# Swapping side chains on a nanobody against an Actinomyces UPF0102 protein

Target, UPF0102 protein NCTC11636_00787 from Actinomyces: MTQTPSESEPRPPTRRETGSRGEDIAARYLVDRGWLILERNWRPGRGAGLRGELDIIALDPEPGPEHHEAGPAPRPGLVVVEVKTRTSLRAGAPAEAVDSLKLARLRALAGAWVAGSTVDHEGLRIDVVSVLLRPGQPAVLRHHRGVGQ

Starting nanobody (both chains are numbered sequentially): QVQLVESGGGMVQPGGSLRLSCAASGFTYSILYESWVRRAPGKGPEWVSTIQIEGGITSYADSVKGRFTISRDNAKNTLYLQMNSLKPEDTALYYCTALPLRDGGTVKRYKLYWGQGTQVTVSS

Computed backbone of the complex, before any changes:
Amino acid sequence: MTQTPSESEPRPPTRRETGSRGEDIAARYLVDRGWLILERNWRPGRGAGLRGELDIIALDPEPGPEHHEAGPAPRPGLVVVEVKTRTSLRAGAPAEAVDSLKLARLRALAGAWVAGSTVDHEGLRIDVVSVLLRPGQPAVLRHHRGVGQ
Amino acid sequence: QVQLVESGGGMVQPGGSLRLSCAASGFTYSILYESWVRRAPGKGPEWVSTIQIEGGITSYADSVKGRFTISRDNAKNTLYLQMNSLKPEDTALYYCTALPLRDGGTVKRYKLYWGQGTQVTVSS
């Protein structure tokens, strides 16, 4: 009698599993660089009249450019990080691109989050982290700071 | 009231070691996140190391990995930075920072507190 090999042969990850892995990799990358993750996959309350979610909201401990030369201790930056996960190098728009409509949506969602919190920070920044996941290869990560500035 | 007091700085030769301490007092809420930041003469501040208190997660700037170790004594509410194999480039005023968890209202507050710094000088 031969046994079925089904449990010894892994199946390909789903699109949801791939996206969740990409977000986990991005979050770990940020934590490894001293960032504090405040929220993941945050959605506003239904009464806010907004749709969509923020992938990562975090504090960047690195001081902003305006604090490099003088003054007291710097303040961290409040950053919304959009995570883009891909499984191939197919041609298309650069992974870091975020159009003006998406930027406006991200800023509106960030405003809703800030309304429910008080953060000691130096302005709001939007970053993109792109993660390329290919079978049998290390993940490739790119961090694009300050998109749409 | 709320205080972060750094100590342990001083003069040391290249290759030497120092251990910095940062004693926290007067916080009403538990501290969530602590870090070390340094400011070298004529330069802007540079992040050095971070510890997230829950889980003991630590991280380091590339320039100090393998030489510096951040740690915390939760019972004493004291943060440490063990600095080994010191280089002249490590000369700086070292600050500790702390972010307490603020849970006492309808609006979460994330206020980062800073100490006054302790000087580290590495020279022959």

All structures and outcomes here are predicted rather than measured, and real binding may differ.

## Round 1

What would you expect if S59H were applied to the binder?

Prediction: Expect much weaker binding. In CDR2, S59 hydrogen-bonds to the target backbone at V31 and G34 and rests against D32. With histidine, the binder has no reliable modelled position, perhaps because the ring cannot fit where the small hydroxyl does. The starting design remains our reference for comparison.

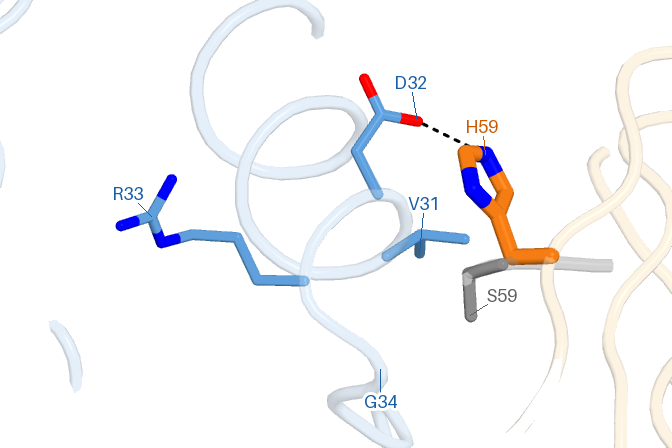
S59H, with the old side chain gray, the new one orange and target residues V31, D32, R33 and G34 blue. The close-ups each come from a single predicted structure, whose polar contacts are dashed; some don't hold up in repeat predictions, and the text doesn't count them.

## Round 2

Would Q52N hurt the binder's grip?

Prediction: Yes, it is expected to weaken binding. Q52 in CDR2 hydrogen-bonds to the backbone of target W35. Asparagine, one carbon shorter, may not reach, although the variant's placement is too uncertain to tell. The swap is dropped.

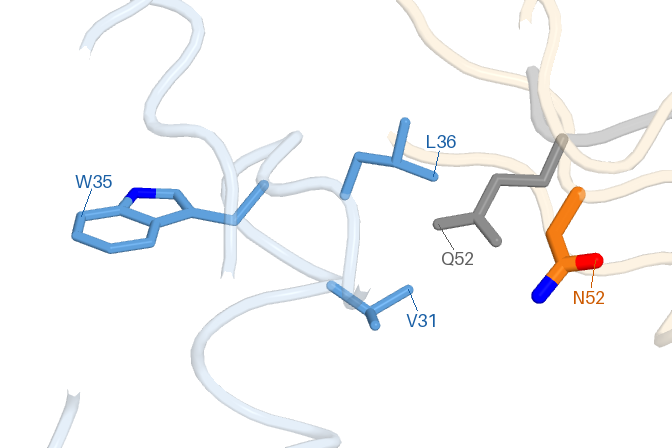
Q52N beside target V31, W35 and L36.

## Round 3

Does L112F tighten or loosen the complex?

Prediction: It tightens the modelled complex. Leucine at this CDR3 position touches target P76, while phenylalanine also reaches target L59. The larger ring plausibly covers this nonpolar patch better, though binder T50 eases away from target G34. L112F becomes the reference.

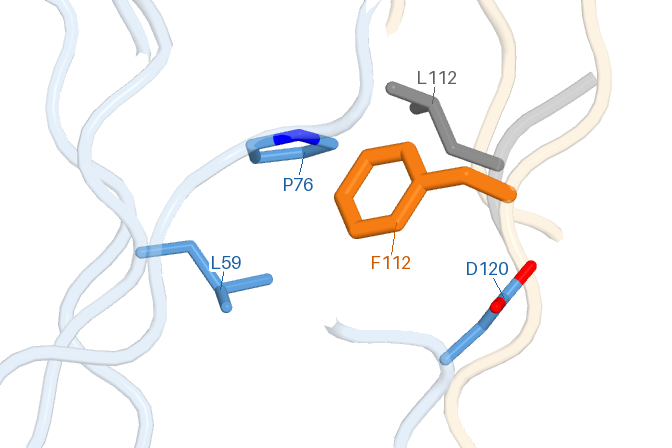
L112F beside target L59, P76 and D120.

## Round 4

Is L99W+K108N+K111R+F112W likely to gain or lose affinity?

Prediction: It is likely to lose a great deal. All four swaps lie in CDR3, where K108 pairs with the backbone of target T118. No dependable pose emerges. Two tryptophans might crowd target L36, L59 and P76, but neither is tested alone. The reference stands.

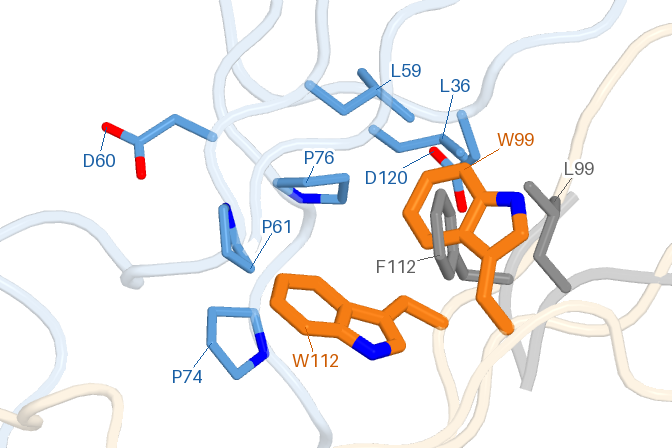
F112W and L99W near target L36, L59, P74 and P76.

## Round 5

Does L101A+V107I+F112L improve binding?

Prediction: No, computed binding regresses. Binder position 101 still has no stable contact, and 107 still grazes target G116. Restoring leucine at 112 gives up target L59, the likeliest cause given round 3. The reference keeps F112.

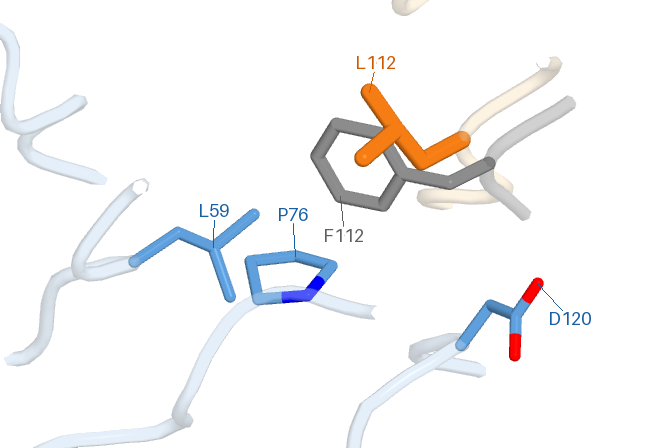
F112L beside target L59, P76 and D120.

## Round 6

Where does R109G+K111S+F112I land relative to the reference?

Prediction: Far below it. Binder R109 and K111 only brush target T118 and D120, and the variant cannot be placed with confidence. Glycine may loosen CDR3, and isoleucine may lack the ring's reach, but these effects cannot be separated. Nothing is kept.

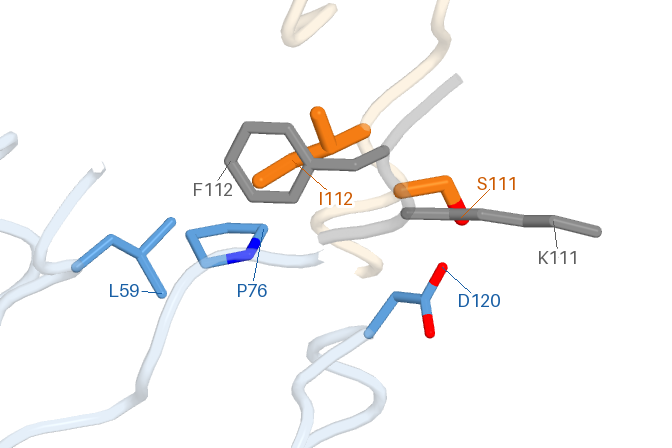
F112I and K111S near target L59, P76 and D120.

## Round 7

What would you expect from Y33A+Q52Y+R109T+K111R?

Prediction: Expect weaker binding. Binder Y52 adds contacts with target V31, L36 and the I37 backbone, and T109 settles against target T118. In CDR1, however, alanine loses Y33's hydrogen bond to the target's G34 backbone and most of its contact with L36. That loss may outweigh the gains. The reference is unchanged.

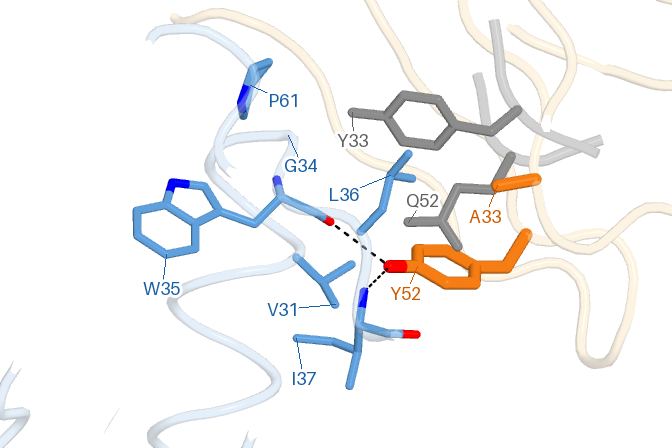
Q52Y and Y33A near target V31, G34, W35, L36 and I37.

## Round 8

Would T50S+Q52F+L99M+R109F hurt the binder's grip?

Prediction: Yes, it is expected to weaken binding sharply. Three of the replaced residues touch the target only lightly. The fourth, Q52, bonds to target W35 as a phenylalanine side chain cannot. Without a trustworthy pose the cause stays open, and the swaps are discarded.

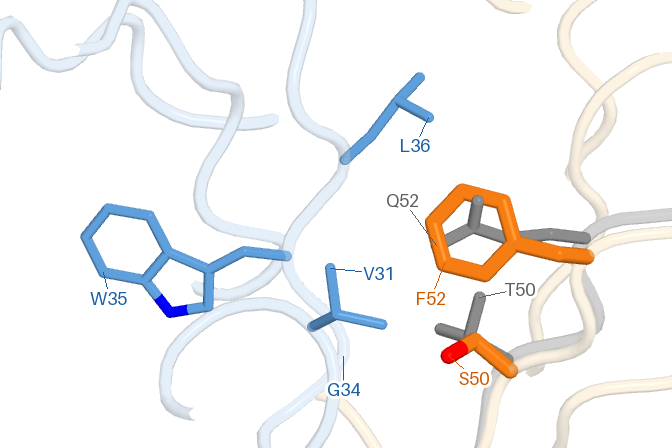
Q52F and T50S near target V31, G34, W35 and L36.

## Round 9

Does Y33M+Q52F+R109Q+Y110Q tighten or loosen the complex?

Prediction: It greatly loosens the modelled complex. Y110 in CDR3 lies against target L38, W113 and V119, a hydrophobic patch that probably suits glutamine poorly. The hydrogen-bonding groups of binder Y33 and Q52 also disappear, so blame may be shared. The variant finds no convincing pose and is dropped.

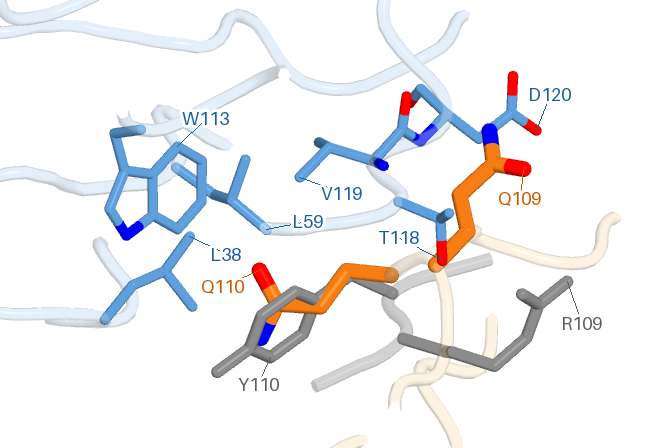
Y110Q and R109Q, laid onto the reference's pose, near target L38, W113, T118 and V119.

## Round 10

Is Q52N+D103V+R109K+K111R likely to gain or lose affinity?

Prediction: It is likely to lose affinity. Binder N52 loses the bond to target W35, while the three CDR3 swaps leave their contacts faint or absent. Binder I57 and S59 gain contacts with target V31 and D32, apparently too little to compensate. The result agrees with round 2, and the reference stays.

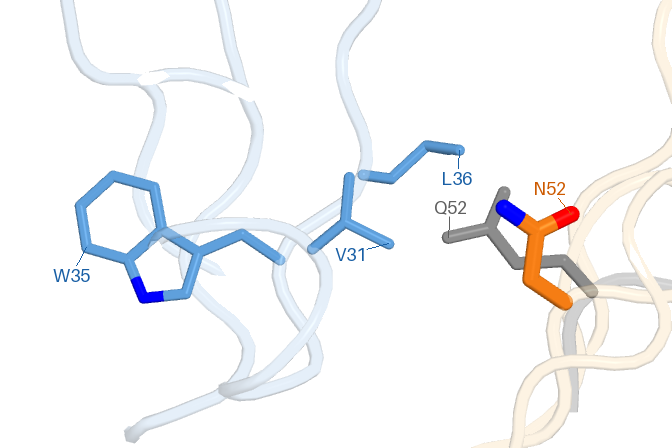
Q52N near target V31, W35 and L36.

## Round 11

Does V107H improve binding?

Prediction: No, computed binding is about the same. Where valine skims target G116, histidine lies along G116, S117 and T118 and forms hydrogen bonds. The cost of stripping water from these polar groups may cancel the benefit. The reference keeps V107.

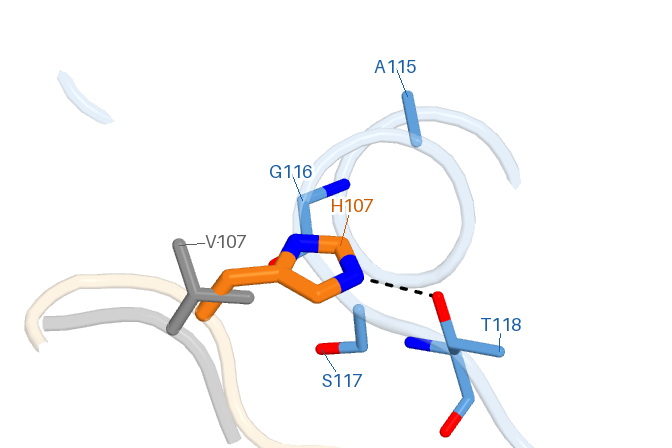
V107H beside target A115, G116, S117 and T118.

## Round 12

Where does L99I+V107H+R109N land relative to the reference?

Prediction: Above it. Binder H107 again bonds to target G116 and T118, while I99 and N109 make only glancing contacts. Elsewhere, binder L32 meets target L36, T50 regains target G34, and F112 trades target L59 for P74. Since V107H alone changes little, its companions or the combination seem to matter. All three swaps enter the reference.

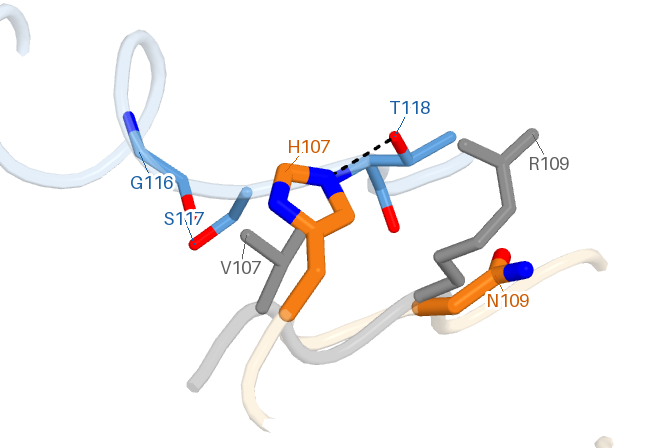
V107H and R109N beside target G116, S117 and T118.

## Round 13

What would you expect if I57Y were applied?

Prediction: Expect roughly unchanged binding. In CDR2, isoleucine just reaches target V31, whereas tyrosine leans on V31 and D32 and hydrogen-bonds to D32. Meanwhile, binder H107 loses its bond to the target's T118 backbone, possibly offsetting the gain. The swap is not adopted.

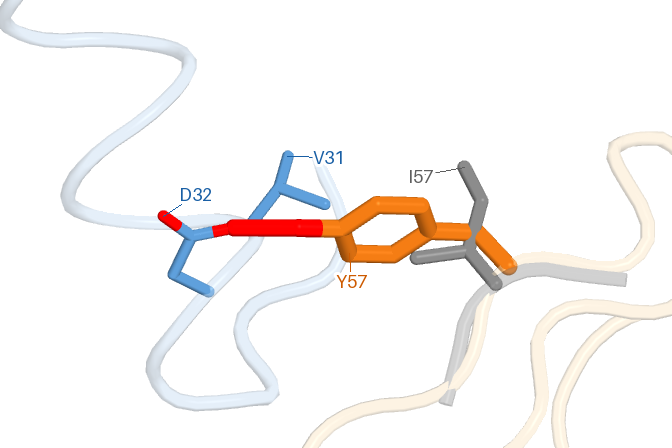
I57Y beside target V31 and D32.

## Round 14

Would L32W+T97R+I99Y+F112P hurt the binder's grip?

Prediction: Yes, expected binding falls steeply. In the reference, L32 touches target L36, and F112 sits against target P74, R75, P76 and D120. Proline removes the aromatic ring and backbone NH at 112, while the other swaps add bulk. Either could disrupt the fit, but the pose is too uncertain to say. The reference holds.

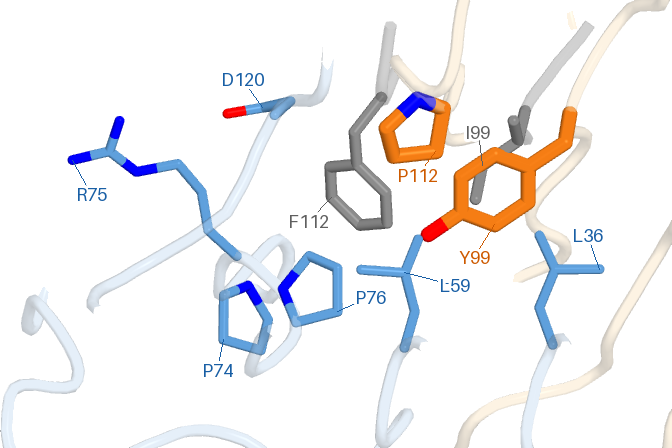
F112P and I99Y near target L36, L59, P74, P76 and D120.

## Round 15

Does Q52L+I53L+G55D+I57Y tighten or loosen the complex?

Prediction: It tightens the modelled complex. Binder Y57 lies against target R28 and V31 and hydrogen-bonds to D32. Binder L52 gives up the bond to target W35, so that bond is dispensable here, and L53 and D55 make no lasting contact. I57Y alone brings no gain, so its neighbours may help CDR2 settle differently. All four swaps join the reference.

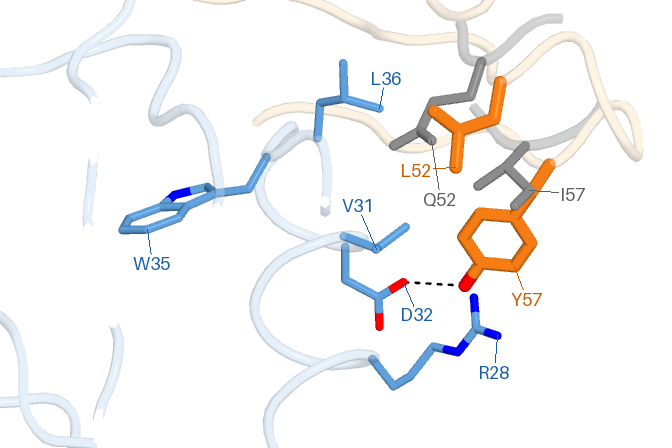
I57Y and Q52L near target R28, V31, D32, W35 and L36.

## Round 16

Is S59R likely to gain or lose affinity?

Prediction: It is likely to lose heavily. Arginine forms a salt bridge with target D32 but sacrifices serine's bond to the V31 backbone. Binder H107 also loses its bond to target G116. As in round 1, the site seems to need a small hydrogen-bond donor. The reference keeps S59.

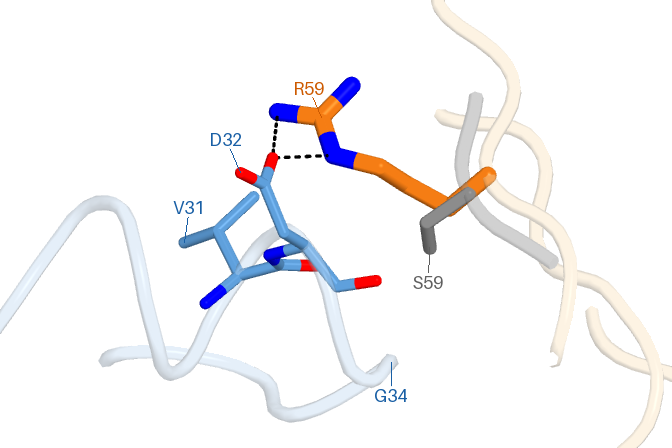
S59R beside target V31, D32 and G34.

## Round 17

Does S59V+H107Y+K108S+N109H improve binding?

Prediction: No, computed binding is far worse. The swaps at 59 and 107 remove hydrogen bonds to target V31, G116 and T118, and K108S removes a salt bridge to target E39. Binder H109 gains a bond to target T118, but binder Y110 loses its hold on target W113 and T118. No single loss can be blamed, and the reference stands.

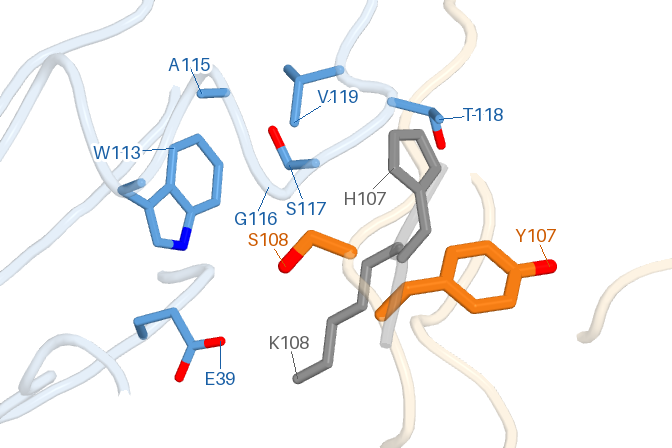
H107Y and K108S near target E39, W113, G116 and T118.

## What this target wants

The best design comes from round 15 and is predicted to bind far better than the start. It carries Q52L+I53L+G55D+I57Y+L99I+V107H+R109N+L112F.

Final nanobody: QVQLVESGGGMVQPGGSLRLSCAASGFTYSILYESWVRRAPGKGPEWVSTILLEDGYTSYADSVKGRFTISRDNAKNTLYLQMNSLKPEDTALYYCTAIPLRDGGTHKNYKFYWGQGTQVTVSS

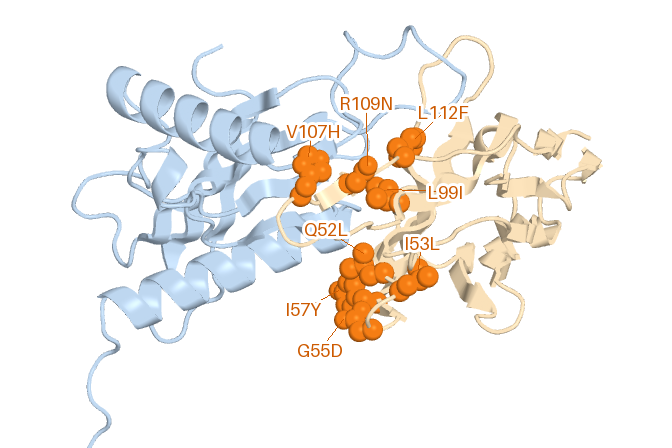
The final complex, with the target pale blue, the binder pale orange and the changed side chains as orange spheres.

Along the target's R28–L36 stretch, the predictions favor a small hydroxyl at binder position 59 and tyrosines at 33 and 57, which combine packing with hydrogen bonds. Y57 accompanies a gain only alongside other CDR2 swaps.

In CDR3, they favor aromatic rings on nonpolar surfaces: Y110 against target L38, W113 and V119, and F112 against target P74 and P76. L112F is the only swap shown to help alone. The backbones of binder K108 and Y110 pair with target T118 and D120, K108's positive charge meets target E39, and polar H107 bonds to target G116 and T118. Framework residues extend the interface, notably W47 against target R33, G34, P61 and E62.

The predictions disfavor bulky side chains at binder position 59 and asparagine at 52. Every variant replacing Y33, K108, Y110 or F112 also fares worse, though always with other swaps present. An extra hydrogen bond or salt bridge does not by itself ensure better predicted binding.